Client: The target is a DUF2442 domain-containing protein from Bdellovibrio sp.: MSPRAKKVKAVAGYKIEVEFTNGEVKVFDVSQLLDLPVYQPLKNRSYFEKVYIDGGIVQWPNEVDISPDTLYLDSQEVA

The starting nanobody is: QVQLAESGGGLVQPGGSLRLSCSASGGSERILIRGWYRQAPGKQRELVASILTASLRGTNYADSVKGRFTISRDNVEKRVYLEMNNLKPEDTAVYYCNARRLSVEYWGQGTQVTVSS

Folding the sequences together gives this model.
């Protein structure tokens, strides 16, 4: 089972920094999703910055989310 | 260079099953496989299953395949699979794996799935 997200914040370049329940901190590049219709609203910076966690799932208002497995397995470690 | 390979297509009877596989090669460890699409003759390419979204909205599958198709991944071999059960003639199409790395989008060559008696 992939670790779940514990903390998230928006950072520059359409990336999010995520701390996982196992203590790892990783950066996920959301720009790789922005050409998909479901994710296109995230191009608005104010909306992108409203990222939050509910139930261990990173999401944005209006039911936009990222699979926990994709988030953990396809993010880059900070250090 | 990055290449996507689909496999597992074929000719099956209605009610049959197939398992499609997608893998990336070419030295890139950071390619993001995003899911499966299909294109029937004379139709636009449509999303079949996404590995990207959670089930919160029920949008990780096209309505026409929910309950019949399952997307999954194998992190050891870095493969993404599409299990297709209870296949119907309307599932006949070329199935494509989709991926992205940075600003570059990749599609596989496609694998034909034909459901016919």
């Amino acid at each position: 089972m992939s670790p779940r997200a514990k903390k998230v914040k928006a950072v520059a370049g359409y990336k999010i920094e995520v701390e996982f329940t196992n203590g790892e901190v990783k950066v996920f590049d959301v720009s790789q999703l922005l050409d998909l219709p479901v994710y296109q609203p995230l191009k608005n910076r104010s909306y992108f910055e409203k990222v939050y966690i509910d139930g261990g799932i990173v999401q944005w208002p209006n039911e936009v989310d990222i699979s926990p497995d994709t988030l953990y397995l396809d993010s880059q470690e900070v250090a | 260079q990055v290449q996507l390979a689909e496999s597992g297509g074929g000719l099956v009877q209605p009610g049959g099953s197939l398992r499609l596989s997608c893998s990336a090669s070419g030295g890139s460890e950071r390619i993001l496989i995003r899911g499966w699409y299909r294109q029937a003759p004379g139709k636009q390419r449509e999303l079949v299953a996404s590995i990207l979204t959670a089930s919160l909205r029920g949008t990780n599958y096209a309505d026409s395949v929910k309950g019949r198709f399952t997307i999954s991944r194998d992190n050891v071999e870095k493969r993404v699979y599409l299990e297709m059960n209870n296949l119907k003639p309307e599932d006949t199409a070329v199935y494509y794996c989709n991926a992205r790395r940075l600003s570059v989008e990749y599609w596989g060559q496609g694998t034909q799935v034909t459901v016919s008696s």

How does it sit?

Consultant: Mainly through CDR2. Its L52 rests against target Y39, L56 against target I57 and D65, and R57 against target E63. Numbering is sequential along each chain, and mutations are always in the binder. All structures and binding effects here are computed and would need checking by experiment.

Client: What happens with R57N in CDR2 and R100P in CDR3?

Consultant: The modelled interface deteriorates sharply, leaving no reliable pose. Asparagine may be too short to reach target E63. R100 has no steady contact to lose, but proline could distort its loop.

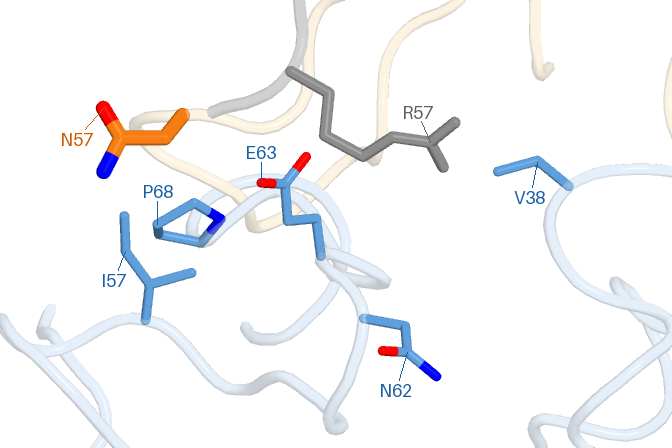
R57N overlaid on the earlier pose near target I57 and E63, with the old side chain gray, the new orange and target residues blue. Each close-up shows one of several predicted models, with close polar atoms joined by dashes; a bond that most other predictions lack is treated as absent in the text.

Client: And R57T with R100K?

Consultant: The modelled interface probably deteriorates. T57 still touches target E63, and K100 reaches target Q32. Removing a positive charge beside a glutamate may cost something, but the contacts give no clear explanation.

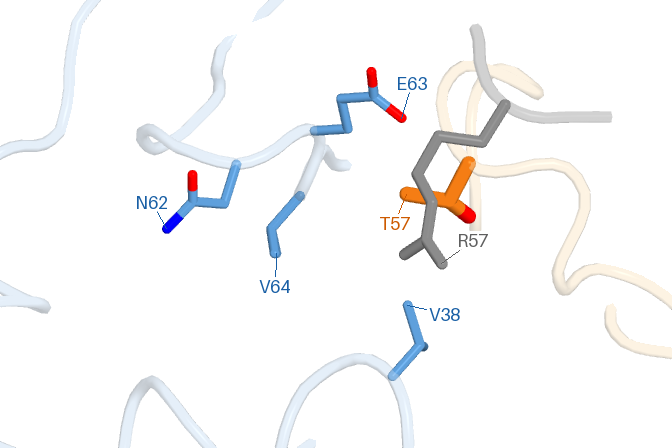
R57T beside target E63 and V64.

Client: What about R30S in CDR1, T53L in CDR2, and R100N and E105Q in CDR3?

Consultant: They make the modelled interface deteriorate severely, and placement becomes uncertain. Beforehand, R30 only grazes target Q32, L73 and D74, T53 brushes target S67, and the others have no steady partner, so lost contacts explain little.

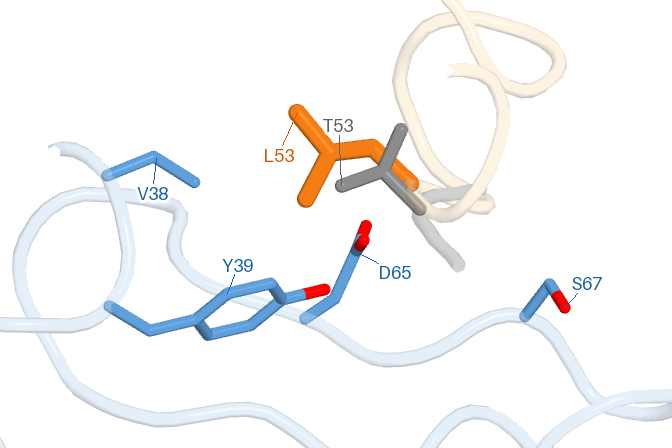
T53L near target Y39 and S67.

Client: Suppose CDR2 takes T53R and L56Y?

Consultant: The modelled interface deteriorates greatly, with no dependable pose. Both side chains grow, so they may crowd the area where T53 skims target S67 and L56 meets target I57 and D65.

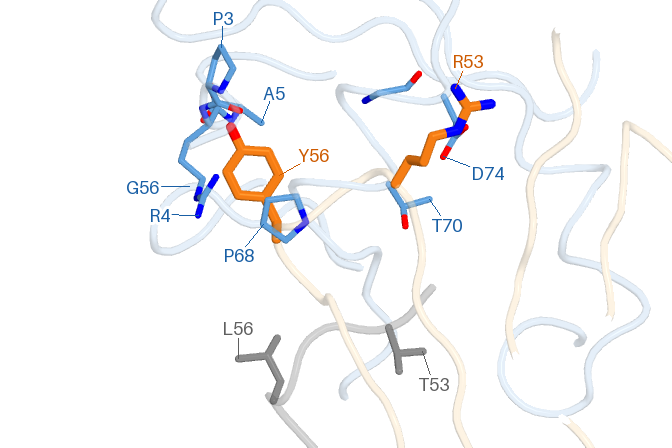
L56Y and T53R overlaid on the earlier pose, with target P68, T70 and L73.

Client: How about R30G in CDR1, A54S in CDR2, and R100K and L102H in CDR3?

Consultant: The modelled interface improves, and this mutant becomes the working design. Where alanine hardly touched, S54 hydrogen-bonds to target D65, with a backbone bond too; a small hydroxyl suits a carboxylate. K100 forms a salt bridge with target D35, H102 gains a backbone hydrogen bond with target Q32, and G30 only brushes Q32. Binder R57 and framework R73 also gain hydrogen bonds to target Q59 and T70, respectively. No single mutation can claim the credit.

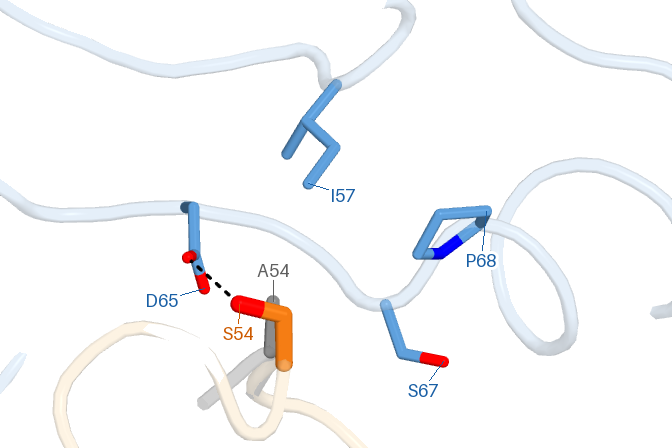
A54S near target D65 and S67.

Client: From there, R34M in CDR1 and K100R?

Consultant: The modelled interface deteriorates markedly, and the pose shifts. R34 bonds to the backbone of target Q32, pairs with D35 and leans on L36; uncharged methionine keeps none of this. R100 stays positive but only skims D35. Losing these salt bridges plausibly unseats the binder, which also gives up its bonds to target S67 and T70.

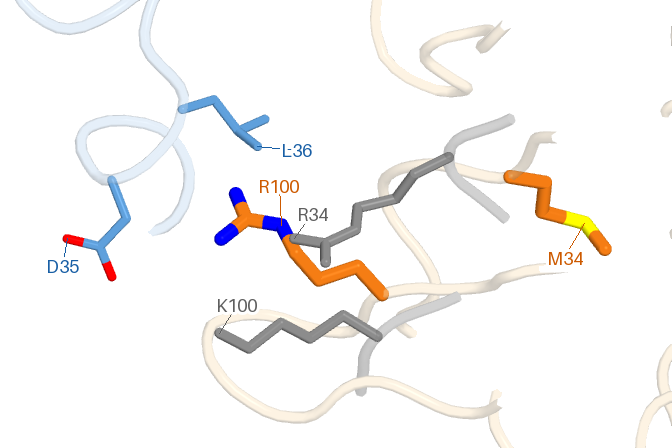
K100R and R34M near target D35 and L36, with the old binder overlaid on the new pose.

Client: What of L52V and S54R in CDR2, with R101W and E105S in CDR3?

Consultant: The modelled interface deteriorates steeply. V52 keeps leucine's contacts, W101 still grazes target Q32, and S105 removes a negative charge near target D35. However, R54 spreads over target I57, S67 and P68 without serine's side-chain bond to D65. Binder R57 and H102 also lose their hydrogen bonds, suggesting that extra bulk cannot replace well-placed polar contacts.

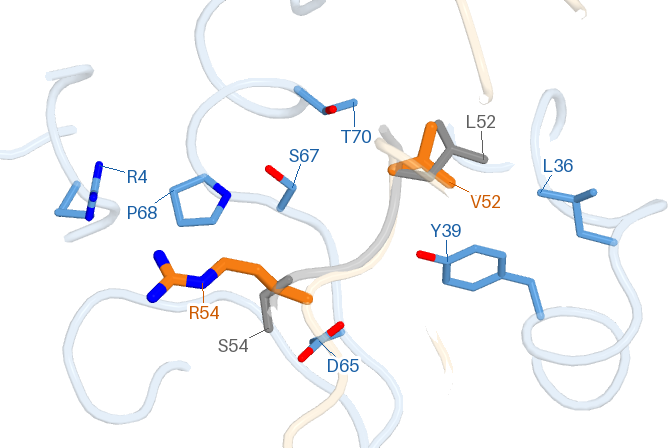
L52V and S54R near target Y39, D65 and P68.

Client: And S54Y with R57H?

Consultant: Here the modelled interface deteriorates heavily, with no settled arrangement. Tyrosine's hydroxyl probably sits too far out to bond with target D65 as serine's does, while histidine may fall short of target Q59.

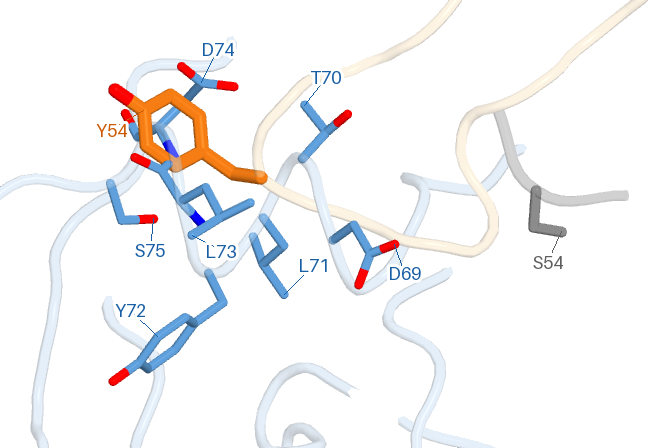
S54Y overlaid on the earlier pose, with target D69, T70 and L73.

Client: What do L56Q and R57Y do in CDR2?

Consultant: With these the modelled interface improves, so both are carried into the working design. Q56 trades leucine's contact with target I57 for a hydrogen bond to D65. Y57 preserves the bond to target Q59 and lies against E63 and now D65. An amide donor and a hydroxyl-tipped ring seem to suit this polar patch, though their contributions cannot be separated.

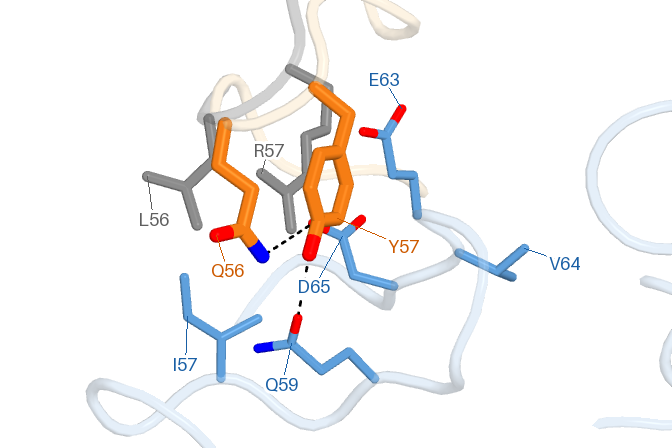
R57Y and L56Q near target Q59, E63 and D65.

Client: Now L32Q and R34L in CDR1, Y57F in CDR2 and K100E in CDR3?

Consultant: The modelled interface deteriorates drastically, and the binder cannot be placed reliably. Positive partners for target D35 become neutral or negative, which should be costly. Phenylalanine also lacks the hydroxyl for target Q59, and glutamine replaces the leucine resting on target D74.

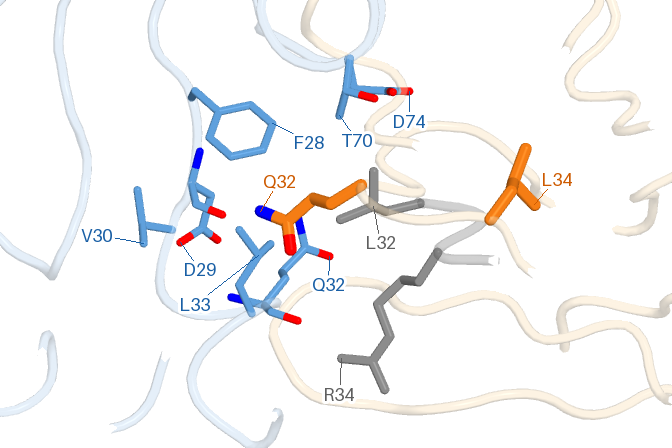
L32Q and R34L overlaid on the earlier pose, with target Q32, L33 and D74.

Client: How do I51V and S54R fare in CDR2?

Consultant: The modelled interface deteriorates substantially. V51 retains the backbone hydrogen bond with target T70. R54 touches target I57 and P68, but only its backbone bonds to D65, and binder Q56 loses its own bond there. That points toward arginine as the problem, without isolating it.

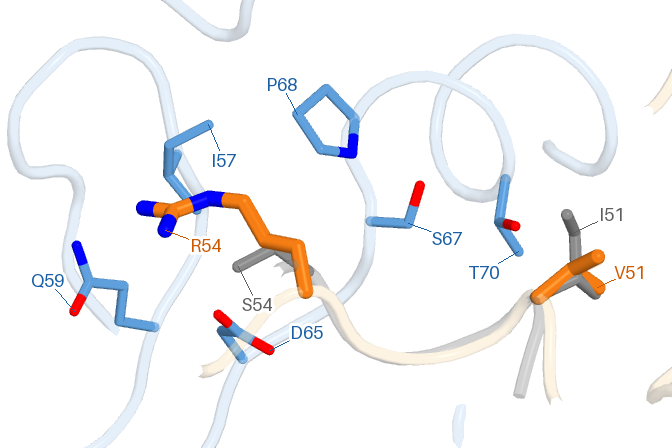
S54R and I51V near target D65, P68 and T70.

Client: What about T53V in CDR2 with E105R in CDR3?

Consultant: This mutant's modelled interface deteriorates sharply, yielding no trustworthy pose. Valine resembles the threonine lying against target Y39, minus its hydroxyl, and arginine should relieve repulsion from target D35. The earlier contacts don't explain this result.

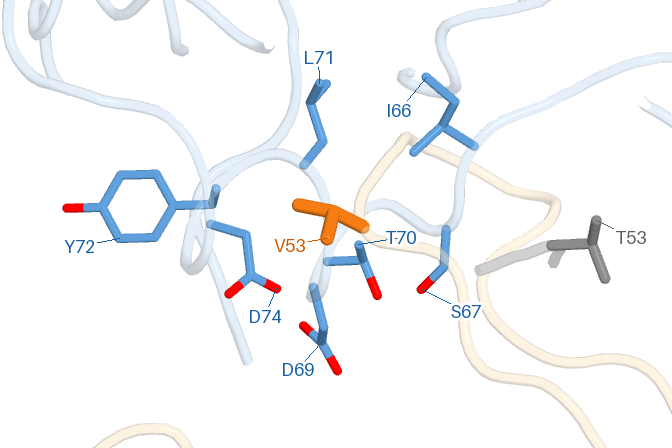
T53V overlaid on the earlier pose, with target S67, D69 and T70.

Client: And S54T in CDR2 with R101P in CDR3?

Consultant: The modelled interface deteriorates severely, and the pose is left in doubt. Threonine keeps a hydroxyl, but its methyl may crowd target D65. Although R101 merely grazes target Q32, proline could bend the backbone between binder K100 and H102.

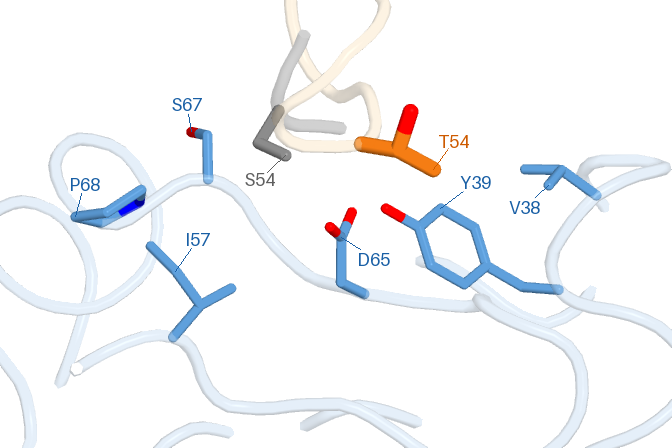
S54T near target D65 and S67.

Client: Suppose CDR2 has I51L and Y57T?

Consultant: The modelled interface deteriorates. L51 maintains the backbone bond with target T70, but T57 touches only target D65, losing Q59 and E63. Binder Q56 also swaps its D65 bond for contact with target I57. Threonine seems too short to stand in for tyrosine.

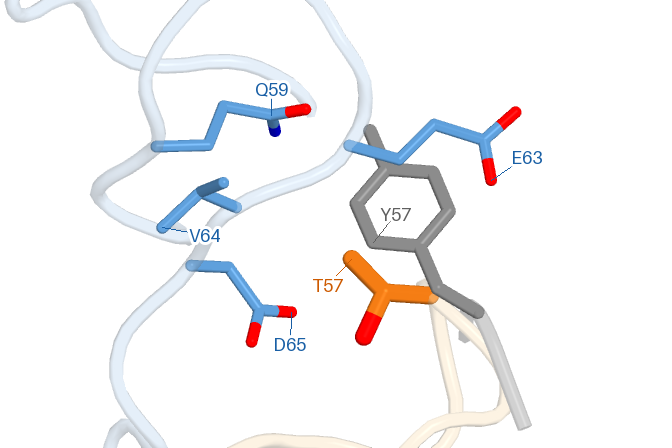
Y57T near target Q59, E63 and D65.

Client: What follows from R34A in CDR1 and R101Y in CDR3?

Consultant: The modelled interface deteriorates greatly, with no convincing placement. Alanine cannot supply arginine's bonds to target Q32 and D35 or its reach to L36. That looks the likelier cause, since R101 has so little contact.

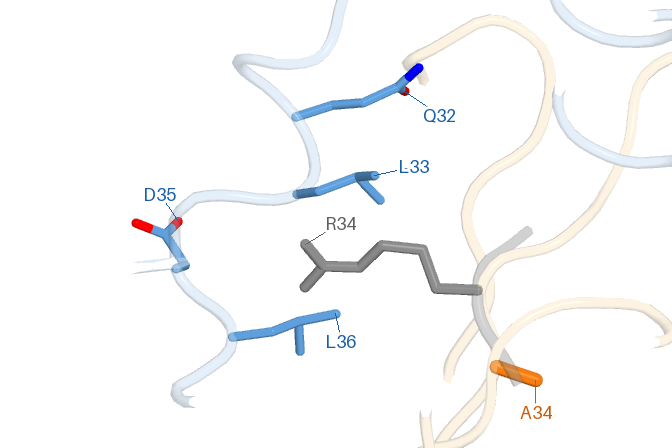
R34A near target Q32, D35 and L36.

Client: How about I51V, L52M and Y57T in CDR2, plus E105G in CDR3?

Consultant: Together they make the modelled interface deteriorate markedly. V51 and M52 keep their backbone bonds, methionine adds contact with target L33 and T70, and glycine removes the like charge near target D35. Yet T57 loses the bond to target Q59, and Q56 its bond to target D65, which may outweigh those gains.

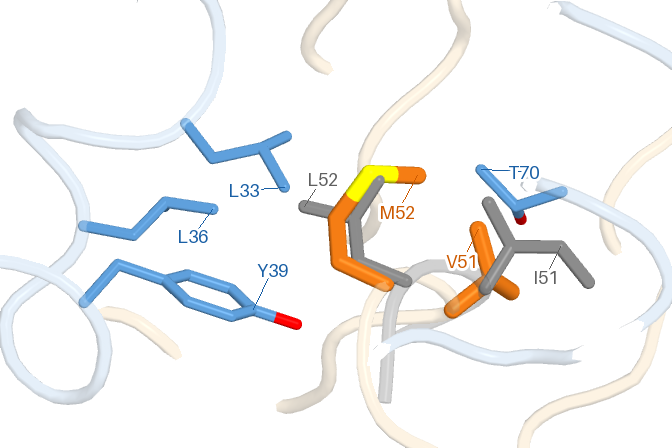
L52M and I51V near target L33, Y39 and T70.

Client: And L32F in CDR1, I51S and S54R in CDR2, and K100I in CDR3?

Consultant: The modelled interface deteriorates heavily, and no clear pose emerges. Isoleucine cannot form a salt bridge with target D35, and arginine displaces the hydroxyl serving target D65. The residues meeting target D74 and T70 change too, so the cause stays open.

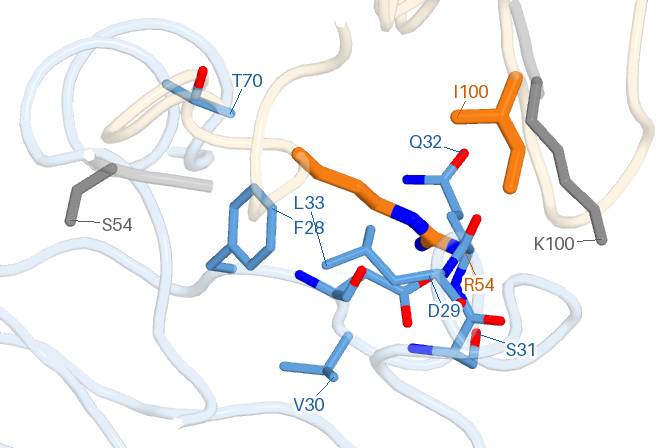
S54R and K100I overlaid on the earlier pose, with target Q32, L33 and T70.

Client: What about I31Y in CDR1, with L52I, S54E and Y57F in CDR2?

Consultant: The modelled interface deteriorates steeply. E54 touches target P68 but no longer bonds to D65, plausibly because the acids repel. F57 keeps the ring contacts but, lacking a hydroxyl, loses target Q59. I52 drops the backbone bond with target Y39, while Y31, like isoleucine, only brushes target D74.

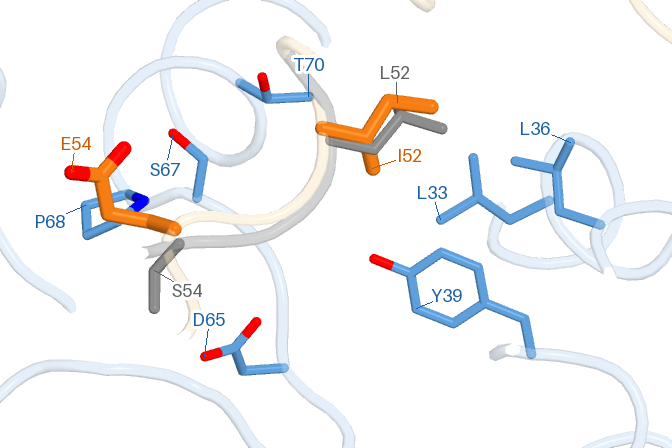
L52I and S54E near target Y39, D65 and P68.

Client: And S54Y with Y57L?

Consultant: The modelled interface deteriorates drastically, leaving the position unresolved. Tyrosine is probably too bulky for serine's place beside target D65, and leucine's side chain cannot hydrogen-bond to target Q59.

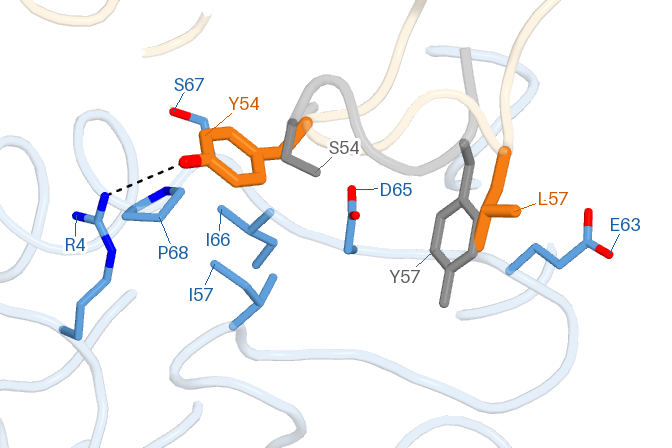
S54Y and Y57L near target E63, D65 and S67.

Client: Which design comes out best?

Consultant: The working design with R30G, A54S, L56Q, R57Y, R100K and L102H. Its modelled interface is confidently placed and improves greatly on the start: QVQLAESGGGLVQPGGSLRLSCSASGGSEGILIRGWYRQAPGKQRELVASILTSSQYGTNYADSVKGRFTISRDNVEKRVYLEMNNLKPEDTAVYYCNAKRHSVEYWGQGTQVTVSS

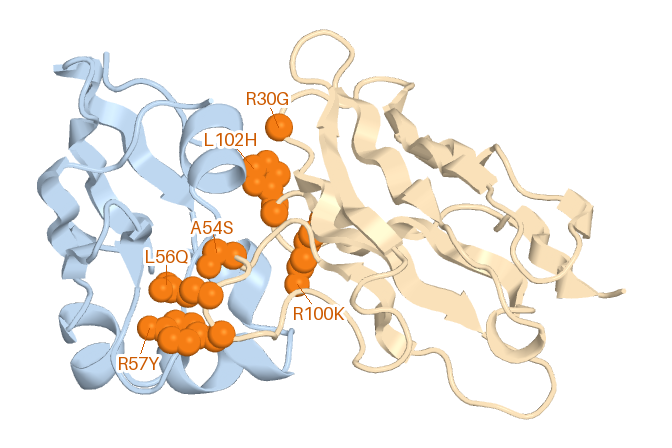
The final complex, with the target pale blue, the binder pale orange and side chains differing from the start as orange spheres.

Client: So what does this target want from a binder?

Consultant: The predictions favor hydrogen-bond donors around target D65 and Q59: small S54, the amide of Q56 and the long, hydroxyl-bearing Y57. They favor positive R34 and K100 at target D35, with H102 bonding to target Q32. Binder L52 and T53 cover target Y39, while I51 and L52 make backbone bonds with target T70 and S67. Framework R73 bonds to target T70 and D74, with binder L32 against D74 and N75 against target L73.

They disfavor larger or acidic residues at binder position 54, short or nonpolar ones at 57, loss of positive charge at 34 or 100, and proline at 100 or 101. Removing binder E105's like charge rescues none of the mutants that include it. Since every mutant combines mutations, these preferences remain inferences.